# A nanobody against a STAS domain

A binder for this site on a STAS domain-containing protein from Streptosporangiales faces a mixed chemical problem. The surface is mostly helical, with leucine and valine side chains lying among arginines and small polar residues. The binder must cover the hydrophobic groups without stranding the charged ones away from water.

Target sequence: MTTGRLRITETEVDSRVSVVTVGGDLDMDTCHLLQAALARARPRVAIDLAALTSADSYGLTVLLATHRHAQAAGGRALVCGTGDLMRALFRQRGLDRVLELRATLEEAVAELRAL

Starting nanobody: QVQLVESGGGLAQAGGSLRLSCAASGRTSSIITTAWFRQPPGKEREFVAAGIVVFGFTYYADSVKGRFTISRDNAKNTVYLQMNSLKPEDTAVYYCAASDGFILFEEEDYKYWGQGTQVTVSS

Here is the predicted structure of the unmutated complex.
């Protein structure tokens, strides 16, 4: 039985900065939607996870891969908006040490625009 | 079940190199993360390196970064640790570990462990 769906919203803040908002479930069946959105995003991207309800190990691997690709290509990716449960999951899995996390979308966008 | 068997340990001189192997058997298709840990004499086991199987991303402890390289041969289900510029403080029992979840640094969360292989680096 499939529960939950991934919802993606893409917003261009300016010519260099995008916001990608992610809600619902990030897993093997849905992660391609995130990959596609990030491929369309401007070089600087804030990935807002405030509406994310779940992520499995495959979804976390894809999130890390897209973050690493943005940085390797000379862009920048900031991840923001994690709730307490998702933040705890990220800490347990070591993601807090390898992703660039920010508390809020406003903070992430301000930082990306100042680069 | 997954079984891990390390090999390639031994004696090296400071400045030398060794390559450790970790052969995996059993239900290996579920493995997402592989890692190496080490236990120096009289100390607690510590993280050395980790790799994400699908994308080949790697992470290293600061003490080995630039000297050690983790890699994987997917066809052989074997993980390697290439250790260059060895130092006496690298002396330890080296353990291969694996997880079917996304885990990088915390040994408590790794599900599968090898028996360990001794590496001794003399001055």
């Amino acid at each position: 039985m499939t529960t939950g769906r991934l919802r993606i919203t893409e917003t261009e803040v300016d010519s260099r900065v995008s916001v990608v908002t992610v809600g619902g479930d990030l897993d093997m069946d849905t992660c391609h939607l995130l990959q596609a959105a990030l491929a369309r995003a401007r070089p600087r991207v804030a990935i807002d996870l405030a509406a994310l309800t779940s992520a499995d190990s495959y979804g976390l691997t894809v999130l890390l891969a897209t973050h690493r690709h943005a940085q390797a290509a000379g862009g920048r990716a900031l991840v923001c908006g994690t709730g307490d449960l998702m933040r705890a999951l990220f800490r347990q899995r070591g993601l807090d040490r390898v992703l660039e996390l920010r508390a809020t979308l406003e903070e992430a966008v301000a930082e990306l625009r100042a680069l | 079940q997954v079984q891990l068997v390390e090999s390639g340990g031994g004696l090296a001189q400071a400045g030398g190199s060794l390559r450790l192997s970790c052969a995996a058997s059993g239900r290996t298709s579920s493995i997402i993360t592989t890692a190496w840990f080490r236990q120096p004499p009289g100390k607690e086991r510590e993280f050395v390196a980790a790799g994400i199987v699908v994308f080949g991303f790697t992470y290293y402890a600061d003490s080995v970064k630039g000297r050690f390289t983790i890699s994987r041969d997917n066809a052989k289900n074997t993980v390697y640790l290439q250790m260059n510029s060895l130092k006496p403080e690298d002396t330890a029992v080296y353990y291969c570990a694996a997880s079917d979840g996304f885990i990088l640094f915390e040994e408590e969360d790794y599900k599968y462990w090898g028996q360990g292989t001794q590496v001794t680096v003399s001055s």

All structures and outcomes here are model predictions, untested by experiment. Numbering runs sequentially along each chain and follows no antibody scheme. Each trial edits the parent, meaning the best design so far, and edited residues always belong to the binder.

## CDR2 and the flank of CDR3

Trial 1 changes Phe55 to Tyr and Leu104 to Glu. Phe55, in CDR2, rests on the target's Thr61 and Ala65, and Leu104, in CDR3, on its Val98. The result is likely a poorer binder than the parent. No dependable pose emerges, so new contacts cannot be read. A carboxylate beside valine is a plausible cost, though the added hydroxyl may contribute.

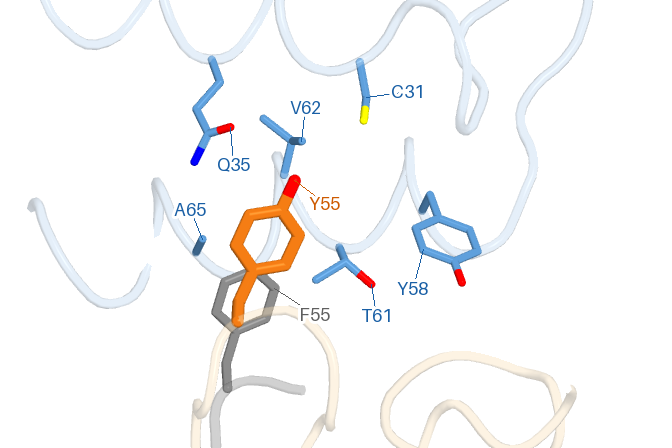
Phe55 to Tyr near target Tyr58, Thr61 and Ala65, with the old side chain gray, the new one orange and target residues blue. Only one of the repeated predictions is pictured each time, with dashes for its possible hydrogen bonds; only those that persist from model to model count as bonds in the text.

Trial 2 combines Tyr59 to Phe with Asp109 to Lys. Tyr59 packs against target Leu64 and Val98 and hydrogen-bonds to Arg68, while Asp109 grazes target Gln92. Predicted recognition is poorer than in the parent, and the pose is uncertain. Phenylalanine lacks the hydrogen-bonding hydroxyl, and lysine brings positive charge toward an arginine-rich surface; either could hurt.

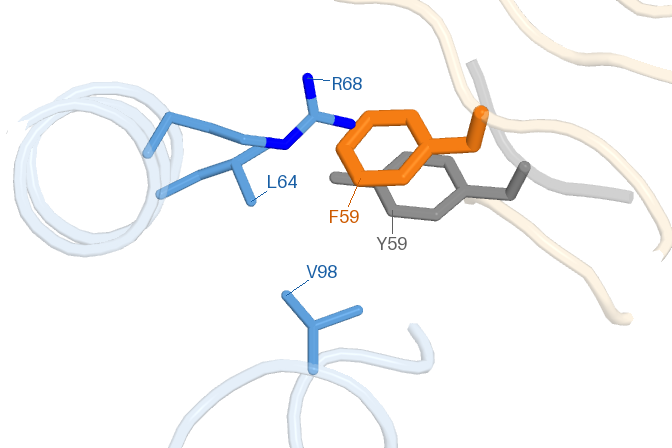
Tyr59 to Phe, with target Leu64, Arg68 and Val98.

Trial 3 makes Phe55 to Met and Phe105 to Asn, replacing the ring on target Thr61 and Ala65 and the ring on target Gly94, Arg97 and Val98. The pair is computed to be unfavorable, with no reliable placement. A small amide is probably a poor substitute for a broad nonpolar face at 105.

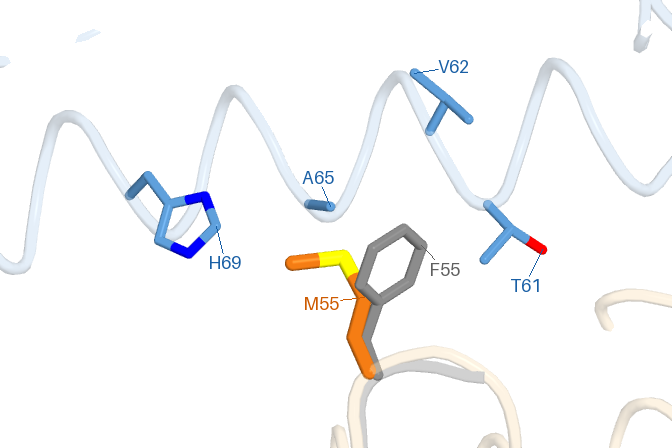
Phe55 to Met, overlaid on the parent's pose near target Thr61, Val62 and Ala65.

Trial 4 pairs Ile103 to Met with Phe105 to Ile. Ile103 lies against target Arg93, beside the patch that Phe105 covers. This is likely a weaker binder than the parent, and its pose is unresolved. Both replacements are hydrophobic, which suggests that shape matters too.

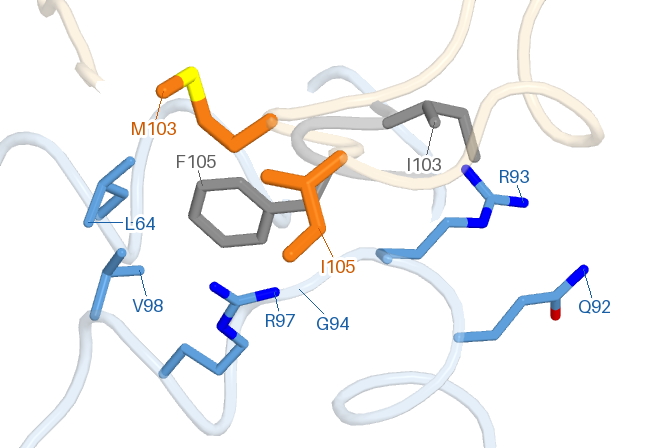
Ile103 to Met and Phe105 to Ile, overlaid on the parent's pose near target Arg93, Gly94, Arg97 and Val98.

Trial 5 tests Phe105 to Met and Asp109 to Ala, at the same patch and the light touch on target Gln92. Modelled recognition falls below the parent's, again without a trustworthy pose. A flat ring may suit the exposed backbone at target Gly94 better than a flexible chain, although no trial changes 105 alone.

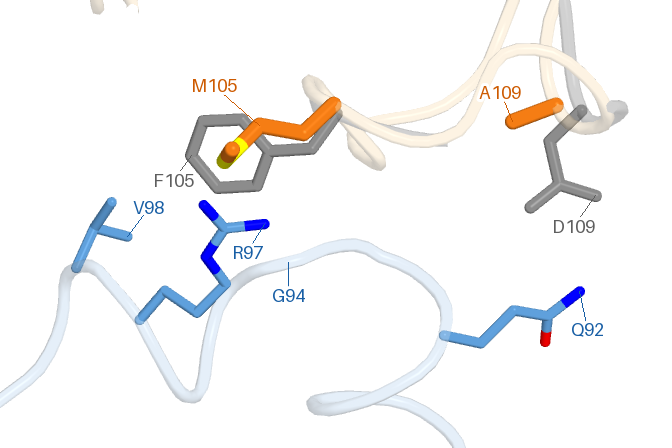
Phe105 to Met and Asp109 to Ala, overlaid on the parent's pose near target Gln92, Gly94, Arg97 and Val98.

## Around the target's Ser57 and Thr61

Trial 6 introduces Val54 to Leu and Gly101 to Ser. Valine has no steady target contact, and glycine only brushes target Ser57. The predicted effect is favorable, and this variant becomes the parent. Leu54 reaches target Thr61, Ser101 lightly touches Ser57 and Arg93, and the binder's Glu106 gains a salt bridge to target Arg97. Longer reach at 54 and a less flexible backbone at 101 could both help.

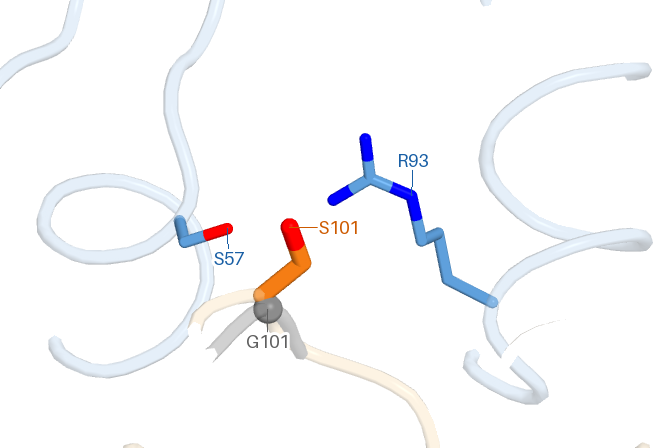
Gly101 to Ser, with target Ser57 and Arg93.

Trial 7 changes Phe102 to Trp and Asp109 to Gln. Phe102 nestles among target Ser57, Leu60, Thr61, Leu64, Arg93 and Leu95, with a backbone hydrogen bond to Ser57; Asp109 skims target Gln92. The variant is likely a far poorer binder than the parent. It has no convincing pose, perhaps because the indole is too large for this pocket.

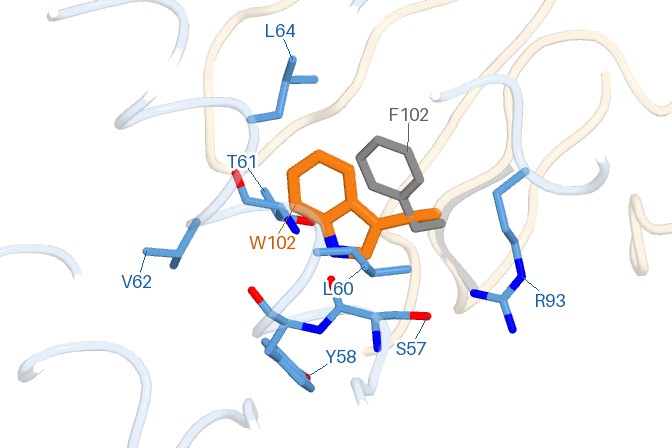
Phe102 to Trp, overlaid on the parent's pose among target Ser57, Leu60, Thr61, Leu64 and Arg93.

Trial 8 applies Phe102 to Thr and Phe105 to Asp, replacing the rings in that pocket and over target Gly94, Arg97 and Val98. Predicted recognition is much poorer, and the placement is unclear. Short polar side chains would leave both nonpolar surfaces underfilled, which the nearby arginines apparently cannot offset.

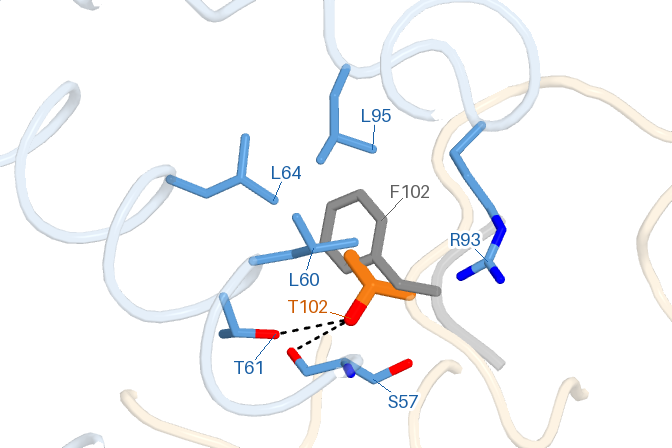
Phe102 to Thr, with target Ser57, Leu60, Thr61, Leu64, Arg93 and Leu95.

Trial 9 combines Phe102 to Leu, in the same pocket, with Glu107 to Pro, at a position without steady target contact. The pair is computed to be favorable and is carried forward. Leu102 packs on target Ser57, Leu60, Leu64 and Leu95, and its backbone hydrogen-bonds to both Ser57 and Arg93. Packing on Thr61 and Arg93 is lost, as is the salt bridge from the binder's Glu106. Leucine may seat the loop more comfortably, while Pro107, still making no steady contact, may stiffen it.

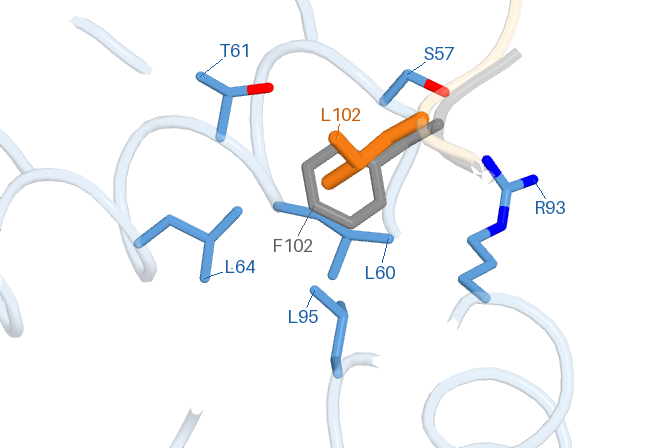
Phe102 to Leu, with target Ser57, Leu60, Thr61, Leu64, Arg93 and Leu95.

## Across the three loops

Trial 10 makes Phe57 to Glu and Tyr59 to Asp. Phe57 covers target Leu64, Ala65 and Arg68, while Tyr59 bonds to Arg68 and packs on Val98. This is likely a much weaker binder than the parent, with no credible pose. Acids might pair with arginine, but they cannot replace the rings' hydrophobic cover.

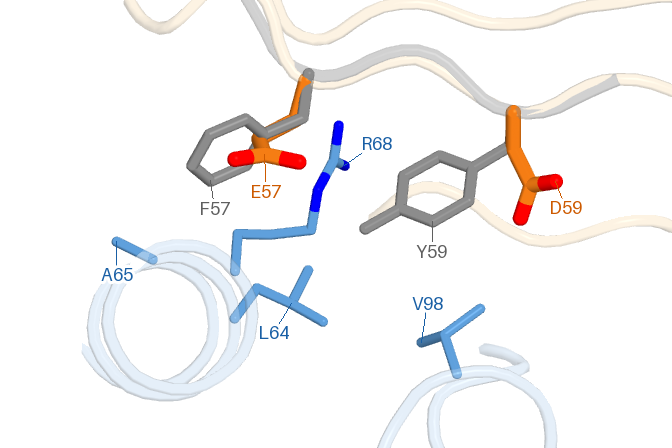
Phe57 to Glu and Tyr59 to Asp, overlaid on the parent's pose near target Leu64, Ala65, Arg68 and Val98.

Trial 11 pairs Leu102 to Phe, in the pocket, with Phe105 to Tyr, over target Gly94, Arg97 and Val98. Modelled recognition is far poorer than in the parent, and the pose is doubtful. Earlier parents accommodate Phe102, so the cost may lie in the new hydroxyl or in a ring fitting the Pro107 loop less well.

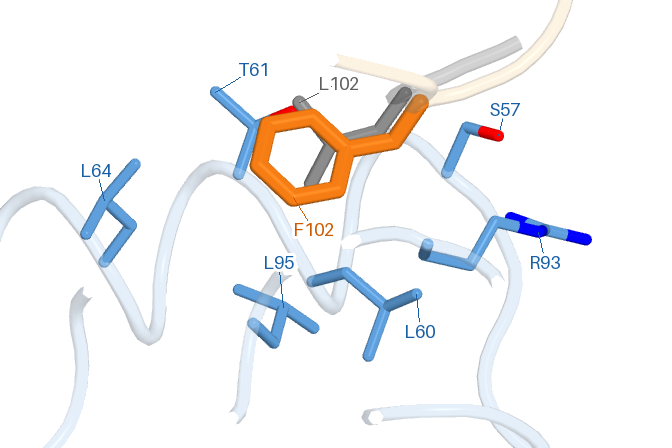
Leu102 to Phe, with target Ser57, Leu60, Thr61, Leu64, Arg93 and Leu95.

Trial 12 tests Ile32 to Leu and Glu106 to Asn. Ile32, in CDR1, packs on target Tyr58, and Glu106 now only grazes target Arg97. There is essentially no predicted effect, and the parent stays. Leu32 keeps the Tyr58 contact and Asn106 makes no steady one, suggesting that both positions allow some latitude.

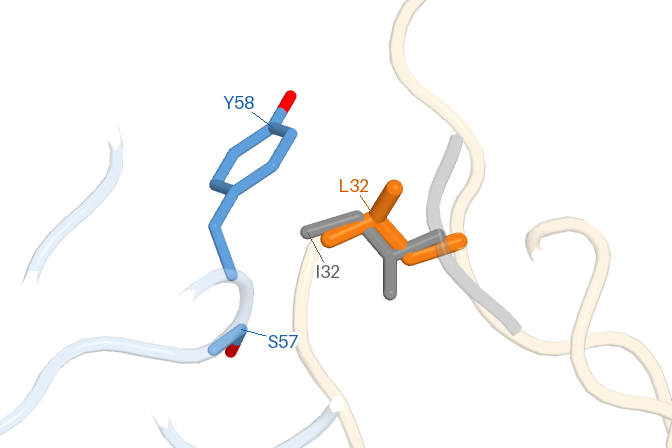
Ile32 to Leu, with target Ser57 and Tyr58.

Trial 13 introduces Leu102 to Tyr and Leu104 to Trp. Leu102 fills the pocket, while Leu104 packs on target Val98 and shares a backbone-to-backbone hydrogen bond with Arg93. The variant is likely a far poorer binder and cannot be placed reliably. The added bulk could push the loop out of hydrogen-bonding range.

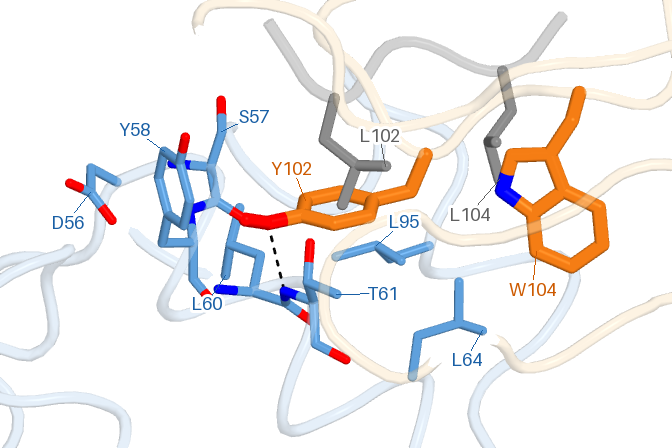
Leu102 to Tyr and Leu104 to Trp, with target Ser57, Leu60, Thr61, Leu64 and Leu95.

Trial 14 changes Phe55 to Ala and Asp109 to Gln, altering the packing on target Thr61 and Ala65 and the faint contact with Gln92. Predicted recognition improves, making this the new parent. Ala55 only brushes Thr61, but the binder's Leu54 now also packs on target Tyr58, and Gln109 packs against and hydrogen-bonds to Gln92. The longer amide seems to reach its partner better, and removing the ring may let CDR2 settle. Gln109 also appears in trial 7, which points to Trp102 as the likelier problem there.

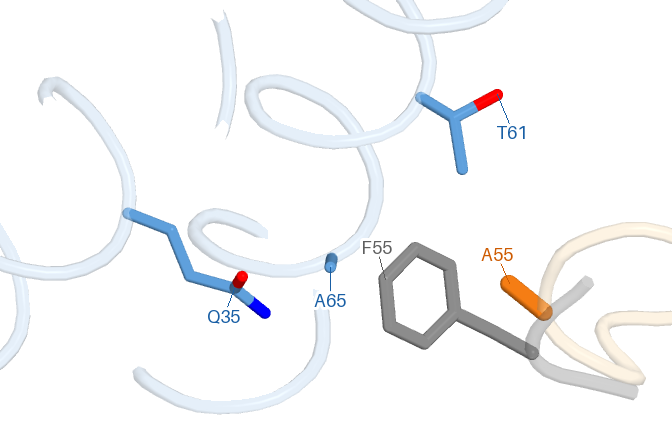
Phe55 to Ala, with target Gln35, Thr61 and Ala65.

## The leucine-lined pocket and its neighbors

Trial 15 combines Phe57 to Ile, over target Leu64, Ala65 and Arg68, with Leu102 to Phe in the pocket. The computed effect is strongly unfavorable. Ile57 keeps the same partners, Phe102 adds packing on target Thr61 and Arg93, and the binder's Tyr59 gains target Leu64, but Gln109 loses its hold on target Gln92. That loss may contribute, though the contacts hardly explain so large a drop.

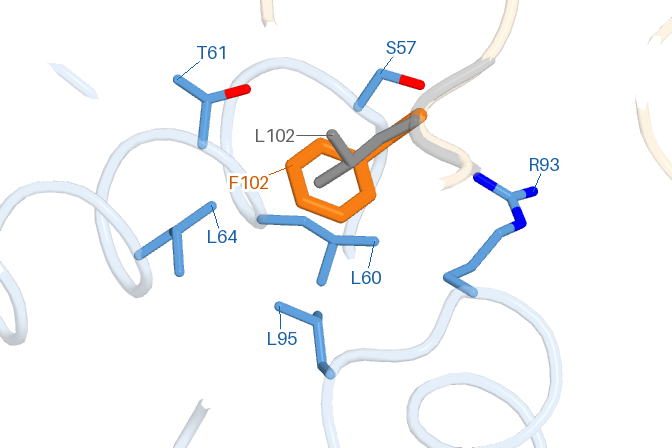
Leu102 to Phe, with target Ser57, Leu60, Thr61, Leu64, Arg93 and Leu95.

Trial 16 makes Ile32 to Leu and Leu102 to Tyr. Both old residues touch target Ser57 in this parent, Leu102 from within the pocket. The result is likely a much poorer binder, with an unsettled pose. Since Leu32 is tolerated in trial 12, suspicion falls on tyrosine's bulk and hydroxyl among the target's leucines.

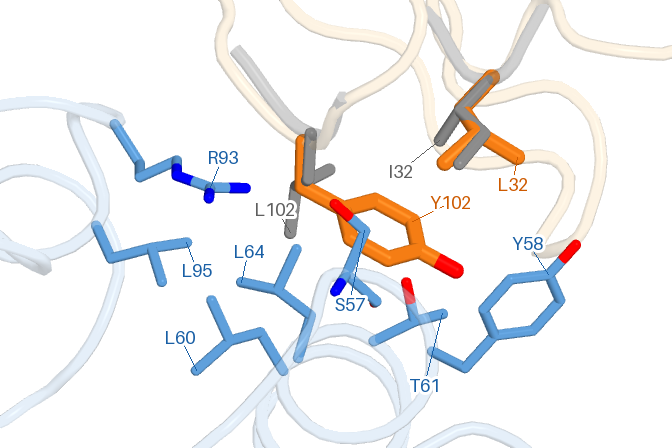
Leu102 to Tyr and Ile32 to Leu, overlaid on the parent's pose near target Ser57, Tyr58, Leu60 and Leu64.

Trial 17 pairs Leu102 to Phe, in the pocket, with Ile103 to Leu, against target Arg93. Predicted recognition is far poorer than in the parent. Phe102 packs more widely and the binder's Tyr59 gains target Leu64, but the backbone bond from 102 to Arg93 disappears, and Leu103 merely skims target Gln92 and Arg93. A looser grip on Arg93 may outweigh the extra packing.

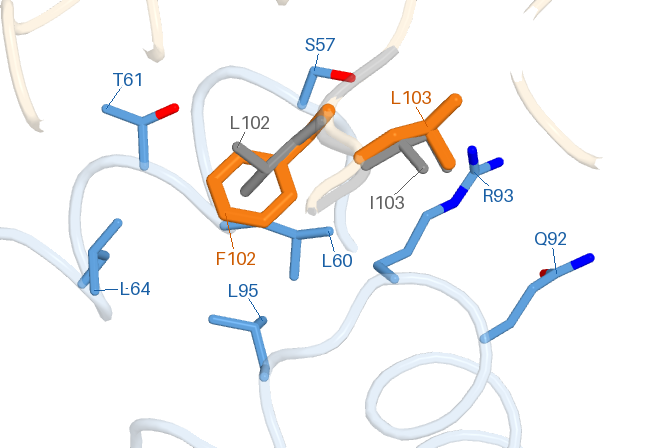
Leu102 to Phe and Ile103 to Leu, with target Leu60, Leu64, Gln92, Arg93 and Leu95.

Trial 18 tests Leu104 to Tyr and Phe105 to Tyr. Both old side chains touch target Val98, with Leu104 also bonded to the Arg93 backbone and Phe105 lying over Gly94 and Arg97. The pair is modelled as strongly unfavorable and yields no dependable pose. Larger, more polar groups may crowd this close approach to the target's backbone.

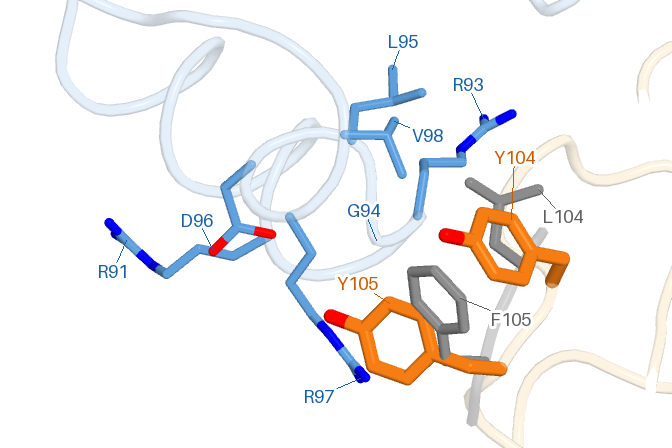
Leu104 to Tyr and Phe105 to Tyr, overlaid on the parent's pose near target Arg93, Gly94, Arg97 and Val98.

Trial 19 applies Leu102 to Phe and Leu104 to Gln, replacing the leucines in the pocket and on target Val98. This is likely a far weaker binder than the parent, and its placement is uncertain. Glutamine offers valine a poor hydrophobic partner. Every return to Phe102 also fares badly, though always alongside another edit.

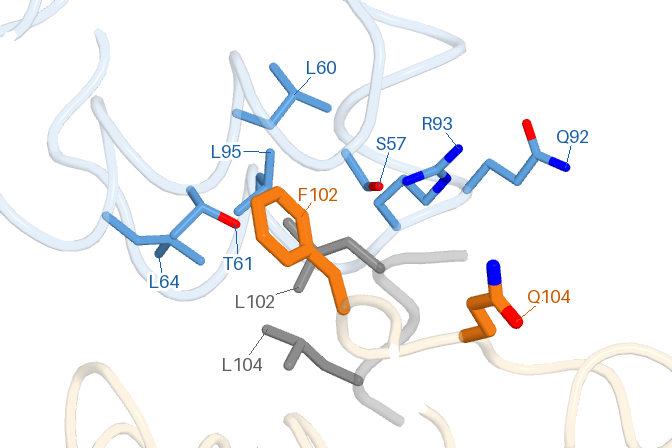
Leu102 to Phe and Leu104 to Gln, with target Leu60, Leu64, Gln92, Arg93 and Leu95.

## What the target wants

The best design comes from trial 14 and carries Val54 to Leu, Phe55 to Ala, Gly101 to Ser, Phe102 to Leu, Glu107 to Pro and Asp109 to Gln. It is predicted to bind far better than the start, with a confidently modelled interface.

Final nanobody: QVQLVESGGGLAQAGGSLRLSCAASGRTSSIITTAWFRQPPGKEREFVAAGIVLAGFTYYADSVKGRFTISRDNAKNTVYLQMNSLKPEDTAVYYCAASDSLILFEPEQYKYWGQGTQVTVSS

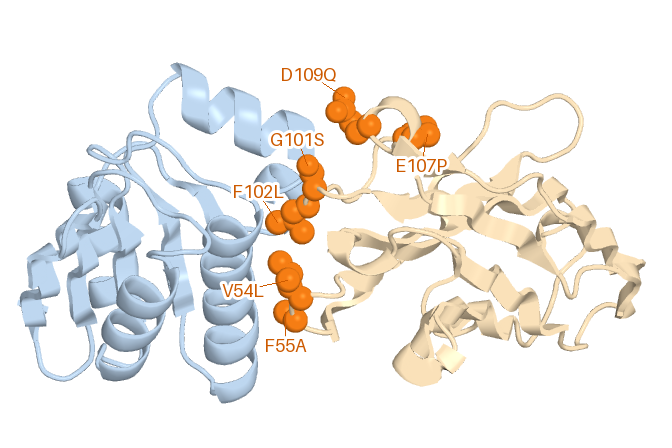
The final complex, with the target pale blue, the binder pale orange and side chains that differ from the start as orange spheres.

Because the edits come in pairs, individual preferences remain inferences. The predictions favor a hydrophobic run in the binder's CDR3: leucine at 102 among target Leu60, Leu64 and Leu95, isoleucine at 103 against Arg93, leucine at 104 on Val98, and phenylalanine at 105 over Gly94 and Arg97. Backbone hydrogen bonds to target Ser57 and Arg93 secure this run, and glutamine at 109 adds a polar link to target Gln92.

In CDR2, they favor keeping Phe57 over target Leu64 and Ala65, and Tyr59 bonded to target Arg68. Leucine at 54 reaches target Tyr58 and Thr61, while 55 can be small. In CDR1, either isoleucine or leucine serves at 32.

The predictions argue against larger aromatics at 102 or 104, replacing Phe105, and putting acids or other polar groups in place of the central hydrophobic side chains. Despite its arginines, this site appears to reward well-fitted nonpolar packing and hydrogen bonds more than added charge or bulk.